User: What is the target, and where is the site?

Expert: It is a putative reductase from Actinomycetes, possibly a single domain. The site spans strands, loops and a short helical stretch, mixing hydrophobic and charged side chains with exposed backbone. All structures and binding effects here are computed, not measured.

User: Here is the target: MADLPAAVSIVTTTSATGELHGATISAVTSLSKTPPMLLVCLDANSETLAALEIGRGFLVHIVSESQQDVAMAFAGKGKEKFEKTEWSLSGSGCPRFDEATVVFECSVESMTPGGDHTIVVGNILAIDHAADRSPVVYHRQRMFATSSQ

And the starting antibody Fv, numbered sequentially along each chain: VH: DVQLQESGPSLVKPSQTLSLTCSVTGDSISNVPWSWIRKFPGNRLEYMGYVFNKRNKYYNPSLKSRISITRDTSKNQYYLDLNSVTTEDTATYYCANAGFAYWGQGTLVTVSA VL: DIVLTQSPATLSVTPGNSVSLSCRASQSVGNNLHWYQQKSHESPRLLIKYASQRESGIPSRFSGSGSGTDFTLSINSVETEDFGMYFCQQRYKRPSTFGGGTKLEIK

This is the structural model for those sequences.
Amino acid sequence: MADLPAAVSIVTTTSATGELHGATISAVTSLSKTPPMLLVCLDANSETLAALEIGRGFLVHIVSESQQDVAMAFAGKGKEKFEKTEWSLSGSGCPRFDEATVVFECSVESMTPGGDHTIVVGNILAIDHAADRSPVVYHRQRMFATSSQ
Amino acid sequence: DVQLQESGPSLVKPSQTLSLTCSVTGDSISNVPWSWIRKFPGNRLEYMGYVFNKRNKYYNPSLKSRISITRDTSKNQYYLDLNSVTTEDTATYYCANAGFAYWGQGTLVTVSA
Amino acid sequence: DIVLTQSPATLSVTPGNSVSLSCRASQSVGNNLHWYQQKSHESPRLLIKYASQRESGIPSRFSGSGSGTDFTLSINSVETEDFGMYFCQQRYKRPSTFGGGTKLEIK
């Protein structure tokens, strides 16, 4: 699976108690146009997944070339990543990285086990595009900006 | 079980600084943004802002440079300072978590000469 | 700022009857609209999140509907404990804002 190229994304959410969670992922895909939906796959043991429930708001950031260090920081565990990165709370209270190529504002529709991951289906409530930024692709355990082809 | 309790003076003179403390029990404040909200006479609610750390905080533009929200994780407390108050700052002040699921009891602050 | 307009300002009802409270936003907030109850001398209590999702522990007689700019809180078979103030809140765009409230009182 390391040979399968995938867009680098960061999922963020805020738990019921207000704790911030976030994880770098590479399994994001569009699911539905009507209603607008996407899915993400989160490690079954991740703290980010544990903070999600039906209806919980979450953000999916398509990481831009300027955010490779943020993406690496959110590939690890621990809360220090929020102390050491720049973000803002969205209106829904989720950490938002304003330099992302795209930010999808979502709510959880369903969660389905899939091996060592959970498939989280999200209703897309809003999309924020920055057309002048190049996304980052993960391939063979390395990250590439698409503009550097 | 998370509980929040506001404390501070109930009376402040105009032009002074209003200073309030929110004490949090049942969880640590270090990884959670915490908010202040106020309710004016006449039942109008206003979101004032949040604090996470020095880098990541937000203040309602309506309050501009008058507001500061800070925290002390060793005491598990966070604070509101509102400068240069007028009688229009008379309100009940609440602390709350970022999701607004937990609120303090509220403390009435009257600004009067 | 996004303005939320709640109507009616006061709603008088006999216990056992059903009511609907309206909240209208000055621009679309998607489903990022939340409802609170506040009784005298109490702090606000979250009832409905994301327009339609009951918070844990909220009785099923409370339900929410709507999206975009028009939202409704419905209370089926009002009980005496339900009297008080009801506020809507948008969390779509900063700063978060609240409606002016609807007072639910006994007829």

What happens with VH alanine 101 to glycine and VL tyrosine 50 to methionine?

Expert: Predicted affinity is about unchanged, so the starting design remains the parent. VH 101 loses only a faint touch on target Ala16. VL Tyr50 lay against target Gly55 and Gly57, hydrogen-bonding to the latter's backbone; methionine rests on target Glu105 and Leu125 instead, perhaps an even trade.

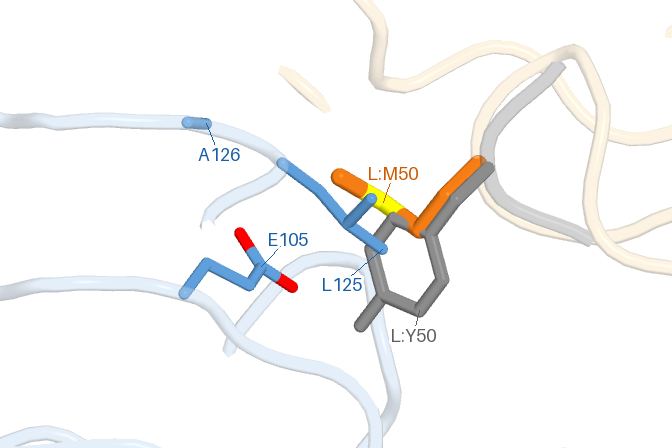
VL tyrosine 50 to methionine near target Glu105 and Leu125, overlaid on the new pose, with the old side chain gray, the new orange and the target blue. In every panel, a dashed line is a polar contact in that particular model; the text goes by what most predictions agree on, which may be fewer bonds.

User: VH tyrosine 50 to glycine, with VL tyrosine 92 to phenylalanine and arginine 94 to tyrosine?

Expert: The predicted effect is strongly negative, with no reliable pose. In the parent, VH Tyr50 covers target Leu89 and hydrogen-bonds to its backbone, VL Tyr92 meets target Ala126, and VL Arg94 grazes target Ser88 and Leu89. Removing the VH ring is a plausible cause, though not isolated.

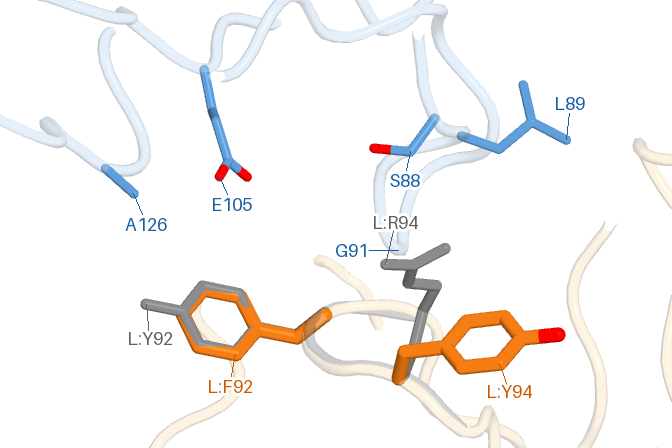
VL tyrosine 92 to phenylalanine and arginine 94 to tyrosine, overlaid on the parent's pose near target Leu89 and Ala126.

User: VH proline 33 to histidine?

Expert: Predicted affinity decreases sharply, and the binder's placement becomes uncertain. This CDR-H1 proline nestles against target Leu20 and Leu89. A larger, polar ring probably fits that hydrophobic patch poorly.

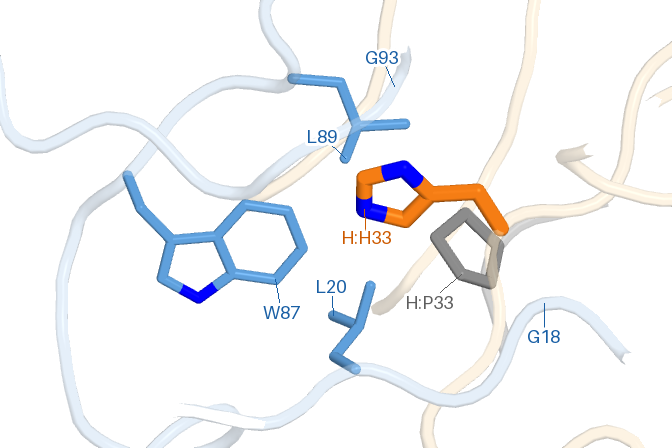
VH proline 33 to histidine, overlaid on the parent's pose near target Leu20 and Leu89.

User: In VH, phenylalanine 52 to tyrosine, asparagine 53 to serine and asparagine 56 to serine?

Expert: The predicted effect is neutral, and the parent stays. Tyr52 keeps the ring's contacts with target Leu20, Phe82, Glu83 and Trp87. Ser53 gives up the hydrogen bond to target Glu83. Ser56 loses the one to target Thr85's backbone but bonds to both backbone and side chain of Trp87, which may compensate.

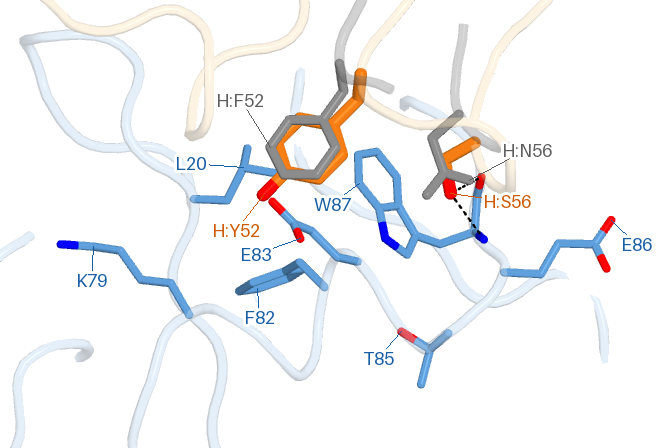
VH phenylalanine 52 to tyrosine and asparagine 56 to serine, with target Phe82, Thr85 and Trp87.

User: VH arginine 55 to glutamate?

Expert: Predicted affinity barely moves, so the parent is retained. Arginine hydrogen-bonded to the backbone of target Glu83 and Lys84; glutamate loses this and sits near the like-charged target Glu86. The contacts don't explain the tolerance.

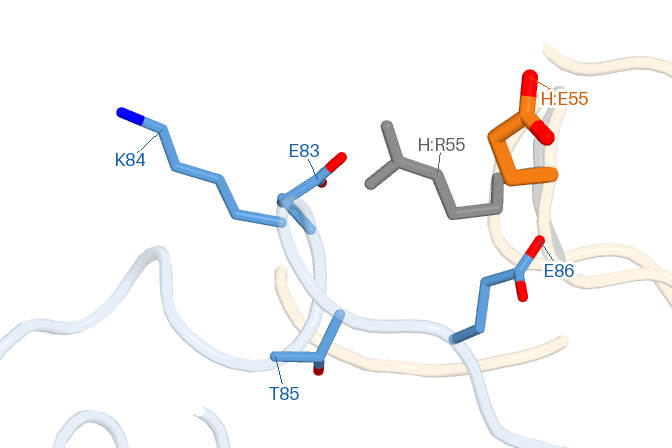
VH arginine 55 to glutamate, beside target Glu83, Lys84 and Glu86.

User: VH arginine 55 to tyrosine, plus VL asparagine 31 to aspartate and arginine 91 to glycine?

Expert: The predicted effect is negligible, leaving the same parent. VH Tyr55 makes no lasting contact. VL Asp31 stays on target Leu125 and adds a backbone hydrogen bond, while VL 91 shifts its backbone bond from target Ser92 to Gly91. Gains may offset losses.

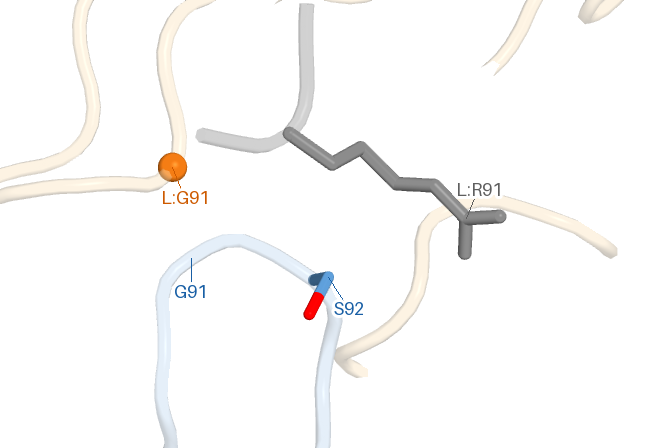
VL arginine 91 to glycine, beside target Gly91 and Ser92.

User: In VH, aspartate 27 to valine, asparagine 31 to alanine and tyrosine 50 to aspartate?

Expert: Predicted affinity decreases greatly, and no dependable pose emerges. Asp27 had no stable contact, while Asn31 bonded to target Leu20 through the backbone and touched Lys79. Replacing Tyr50 with a charge beside target Leu89 looks costly, but the mutations can't be separated.

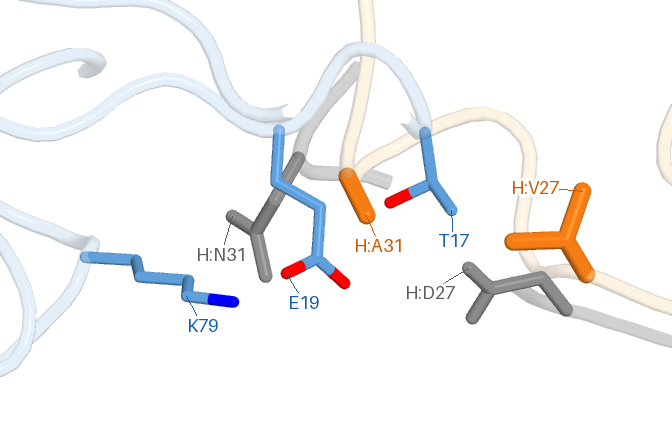
VH asparagine 31 to alanine and aspartate 27 to valine, with target Thr17, Glu19 and Lys79.

User: VH phenylalanine 52 to asparagine and VL arginine 94 to isoleucine?

Expert: The predicted effect is very negative, without a trustworthy pose. A small amide probably cannot replace the VH ring against target Leu20, Phe82 and Trp87. VL Arg94 made only light contact, though its mutation could contribute.

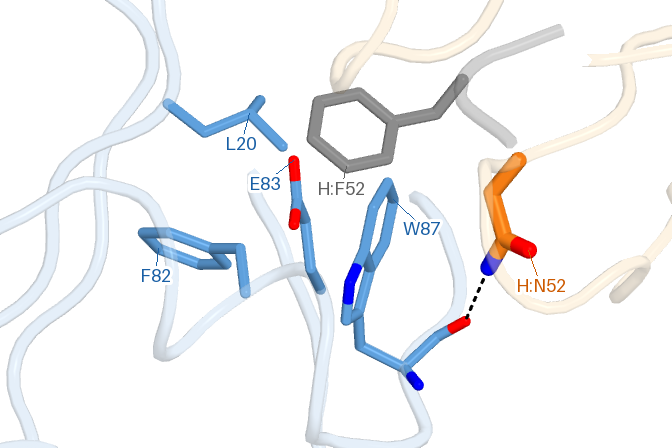
VH phenylalanine 52 to asparagine, with target Leu20, Phe82 and Trp87.

User: VH valine 32 to asparagine?

Expert: There is a large decrease in predicted affinity, and the pose is unresolved. Valine lies against target Gly18 and Glu19, so this spot seems to need nonpolar packing that an amide cannot supply.

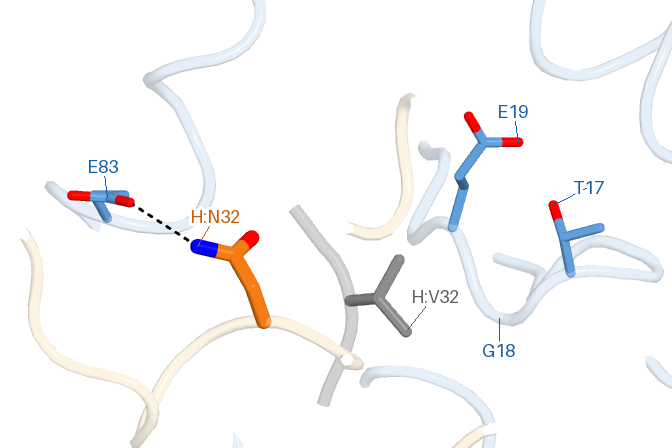
VH valine 32 to asparagine, beside target Gly18 and Glu19.

User: In VH, serine 30 to lysine, asparagine 56 to lysine and tyrosine 102 to phenylalanine?

Expert: The predicted effect is heavily negative, with no convincing placement. Ser30 had no persistent contact, and Tyr102 rested on target Thr17. Long, charged lysine may miss the short hydrogen bonds that asparagine or serine at 56 makes around target Trp87, but it isn't tested alone.

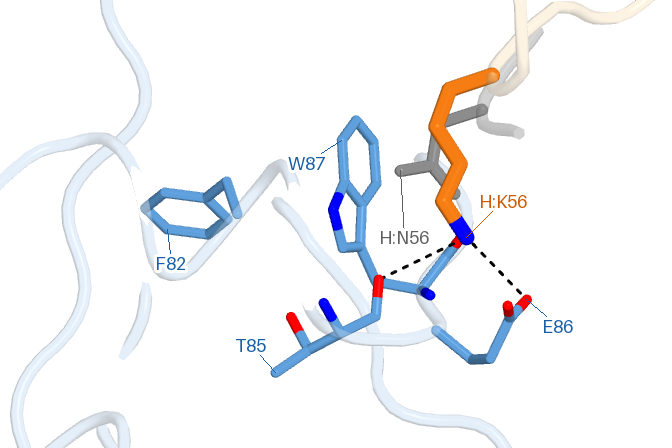
VH asparagine 56 to lysine, near target Thr85 and Trp87.

User: VH glycine 99 to alanine and VL tyrosine 92 to phenylalanine?

Expert: Predicted affinity increases, and this design becomes the parent. Where glycine made no steady contact, VH Ala99 brushes target Ser15 through Gly18, and VH Asn97 gains a hydrogen bond to target Thr17's backbone. VL Phe92 reaches target Leu125 as well as Ala126. A less flexible CDR-H3 or added hydrophobic contact could each help.

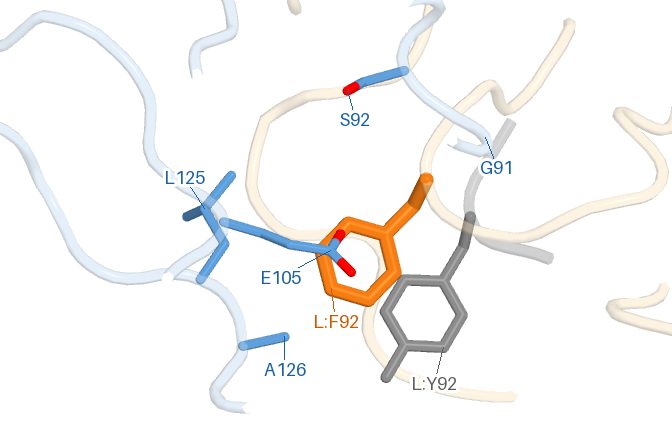
VL tyrosine 92 to phenylalanine, beside target Leu125 and Ala126.

User: VL arginine 94 to glutamine?

Expert: The predicted effect is positive, making this the new parent. Like arginine in the previous parent, glutamine hydrogen-bonds to target Leu89's backbone and lies against Ser90, so the charge seems unnecessary. Elsewhere, VL Tyr50 swaps its bond to target Gly57 for one to Arg56, and VL Phe92 leaves target Ala126. These shifts don't clearly explain the gain.

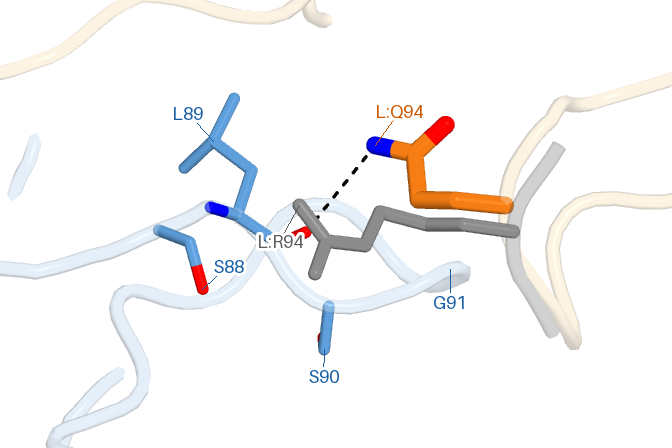
VL arginine 94 to glutamine, beside target Leu89 and Ser90.

User: In VH, valine 32 to isoleucine, phenylalanine 52 to tyrosine and alanine 101 to valine?

Expert: Predicted affinity increases, and all three mutations carry into the parent. Each keeps its target partners: Ile32 on Gly18 and Glu19, Tyr52 on Leu20, Phe82, Glu83 and Trp87, and Val101 faintly on Ala16. VH Asn31 gains a hydrogen bond to target Lys79, and VH Ala99 settles onto target Thr17. Slightly bulkier side chains may fit more snugly, but none earns individual credit.

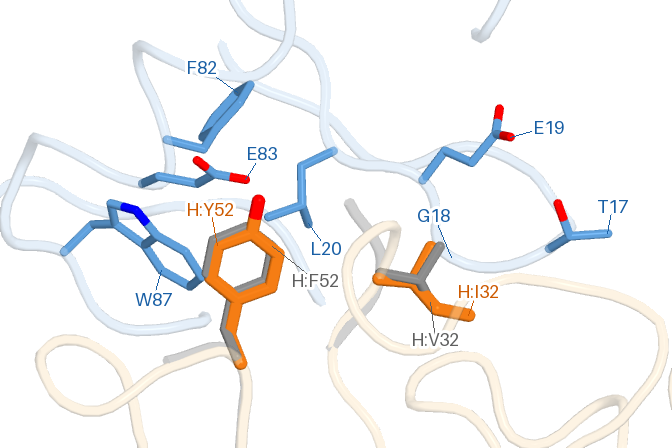
VH phenylalanine 52 to tyrosine and valine 32 to isoleucine, with target Gly18, Glu19, Leu20 and Trp87.

User: VH tyrosine 52 to phenylalanine and VL arginine 91 to glutamine?

Expert: The predicted effect is strongly negative. VH 52 keeps its packing and VL 91 its backbone bond to target Ser92. However, VH Asn31 loses its bond to target Lys79, VH Ala99 comes off target Thr17, and VL Asn31 loses a bond to target Gly55.

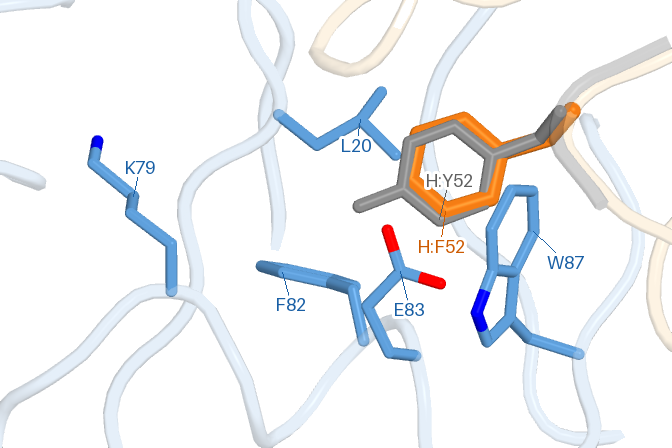
VH tyrosine 52 to phenylalanine, with target Leu20, Phe82 and Trp87.

User: And VL arginine 91 to glutamine alone?

Expert: Predicted affinity decreases steeply, so this mutation suffices to account for the previous drop. The bond to target Ser92 survives, but the same distant contacts disappear, suggesting a shifted pose. Glycine was tolerated here alongside other mutations in an earlier parent, so lost charge is an incomplete explanation.

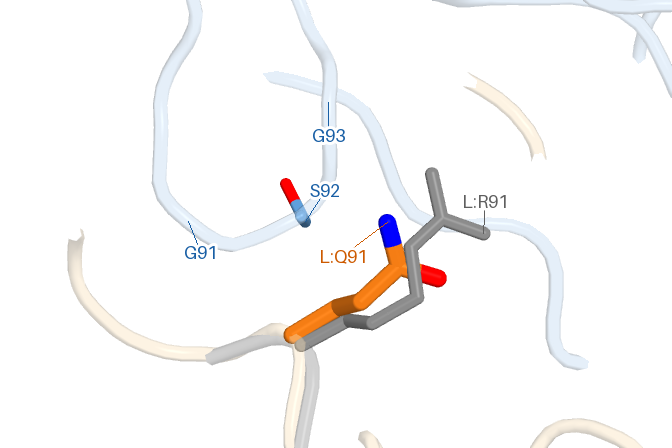
VL arginine 91 to glutamine, beside target Gly91, Ser92 and Gly93.

User: VH tyrosine 50 to valine and VL glutamine 94 to glycine?

Expert: The predicted effect is negative and large. VH Val50 still touches target Leu89, while VL Gly94 leaves target Ser90 and only skims Gly91. Both positions lose their hydrogen bonds to target Leu89's backbone, plausibly loosening the central grip.

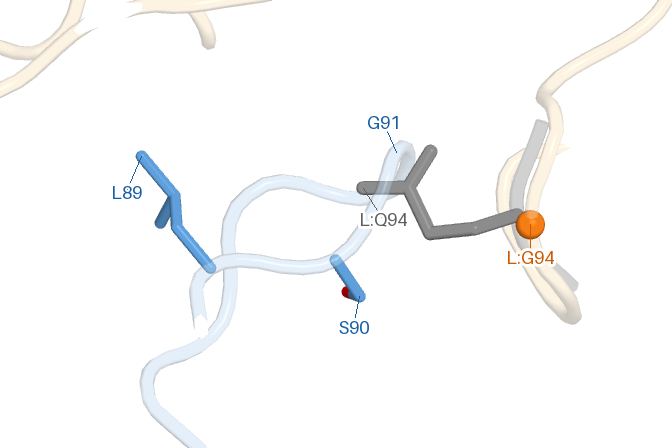
VL glutamine 94 to glycine, beside target Leu89, Ser90 and Gly91.

User: Which design is best overall?

Expert: The current parent, with VH Ile32, Tyr52, Ala99 and Val101 and VL Phe92 and Gln94. Its predicted affinity is far above the start's, and its modelled interface is confident.

Its sequence is: VH: DVQLQESGPSLVKPSQTLSLTCSVTGDSISNIPWSWIRKFPGNRLEYMGYVYNKRNKYYNPSLKSRISITRDTSKNQYYLDLNSVTTEDTATYYCANAAFVYWGQGTLVTVSA VL: DIVLTQSPATLSVTPGNSVSLSCRASQSVGNNLHWYQQKSHESPRLLIKYASQRESGIPSRFSGSGSGTDFTLSINSVETEDFGMYFCQQRFKQPSTFGGGTKLEIK

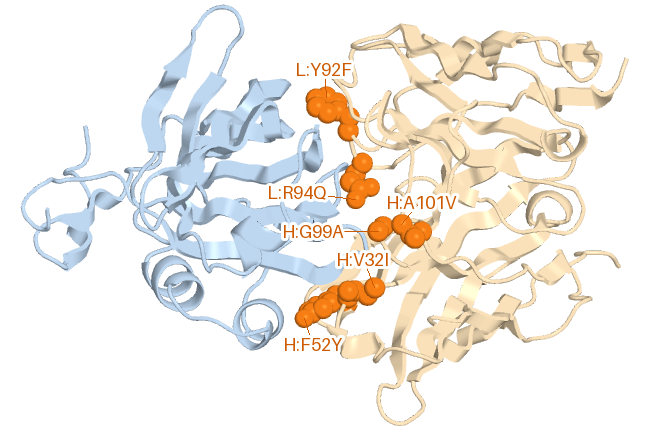
The final complex, target pale blue and binder pale orange, with side chains that differ from the start as orange spheres.

User: What does this target want from a binder?

Expert: The predictions favor nonpolar and aromatic packing: VH Pro33 on target Leu20 and Leu89, an aromatic VH 52 against target Phe82 and Trp87, and valine or isoleucine at VH 32 over target Gly18 and Glu19. They also favor hydrogen bonds to exposed target backbone, from VH Tyr50 and VL Gln94 to Leu89 and from a short polar VH 56 to Trp87. VH Ala99 and VL Phe92 help as a pair, while VH 55 is permissive.

They disfavor asparagine at VH 32, histidine at VH 33 and glutamine at VL 91. Removing the ring at VH 50 or 52, or placing lysine at VH 56, also looks risky, though that evidence comes only from combined mutations.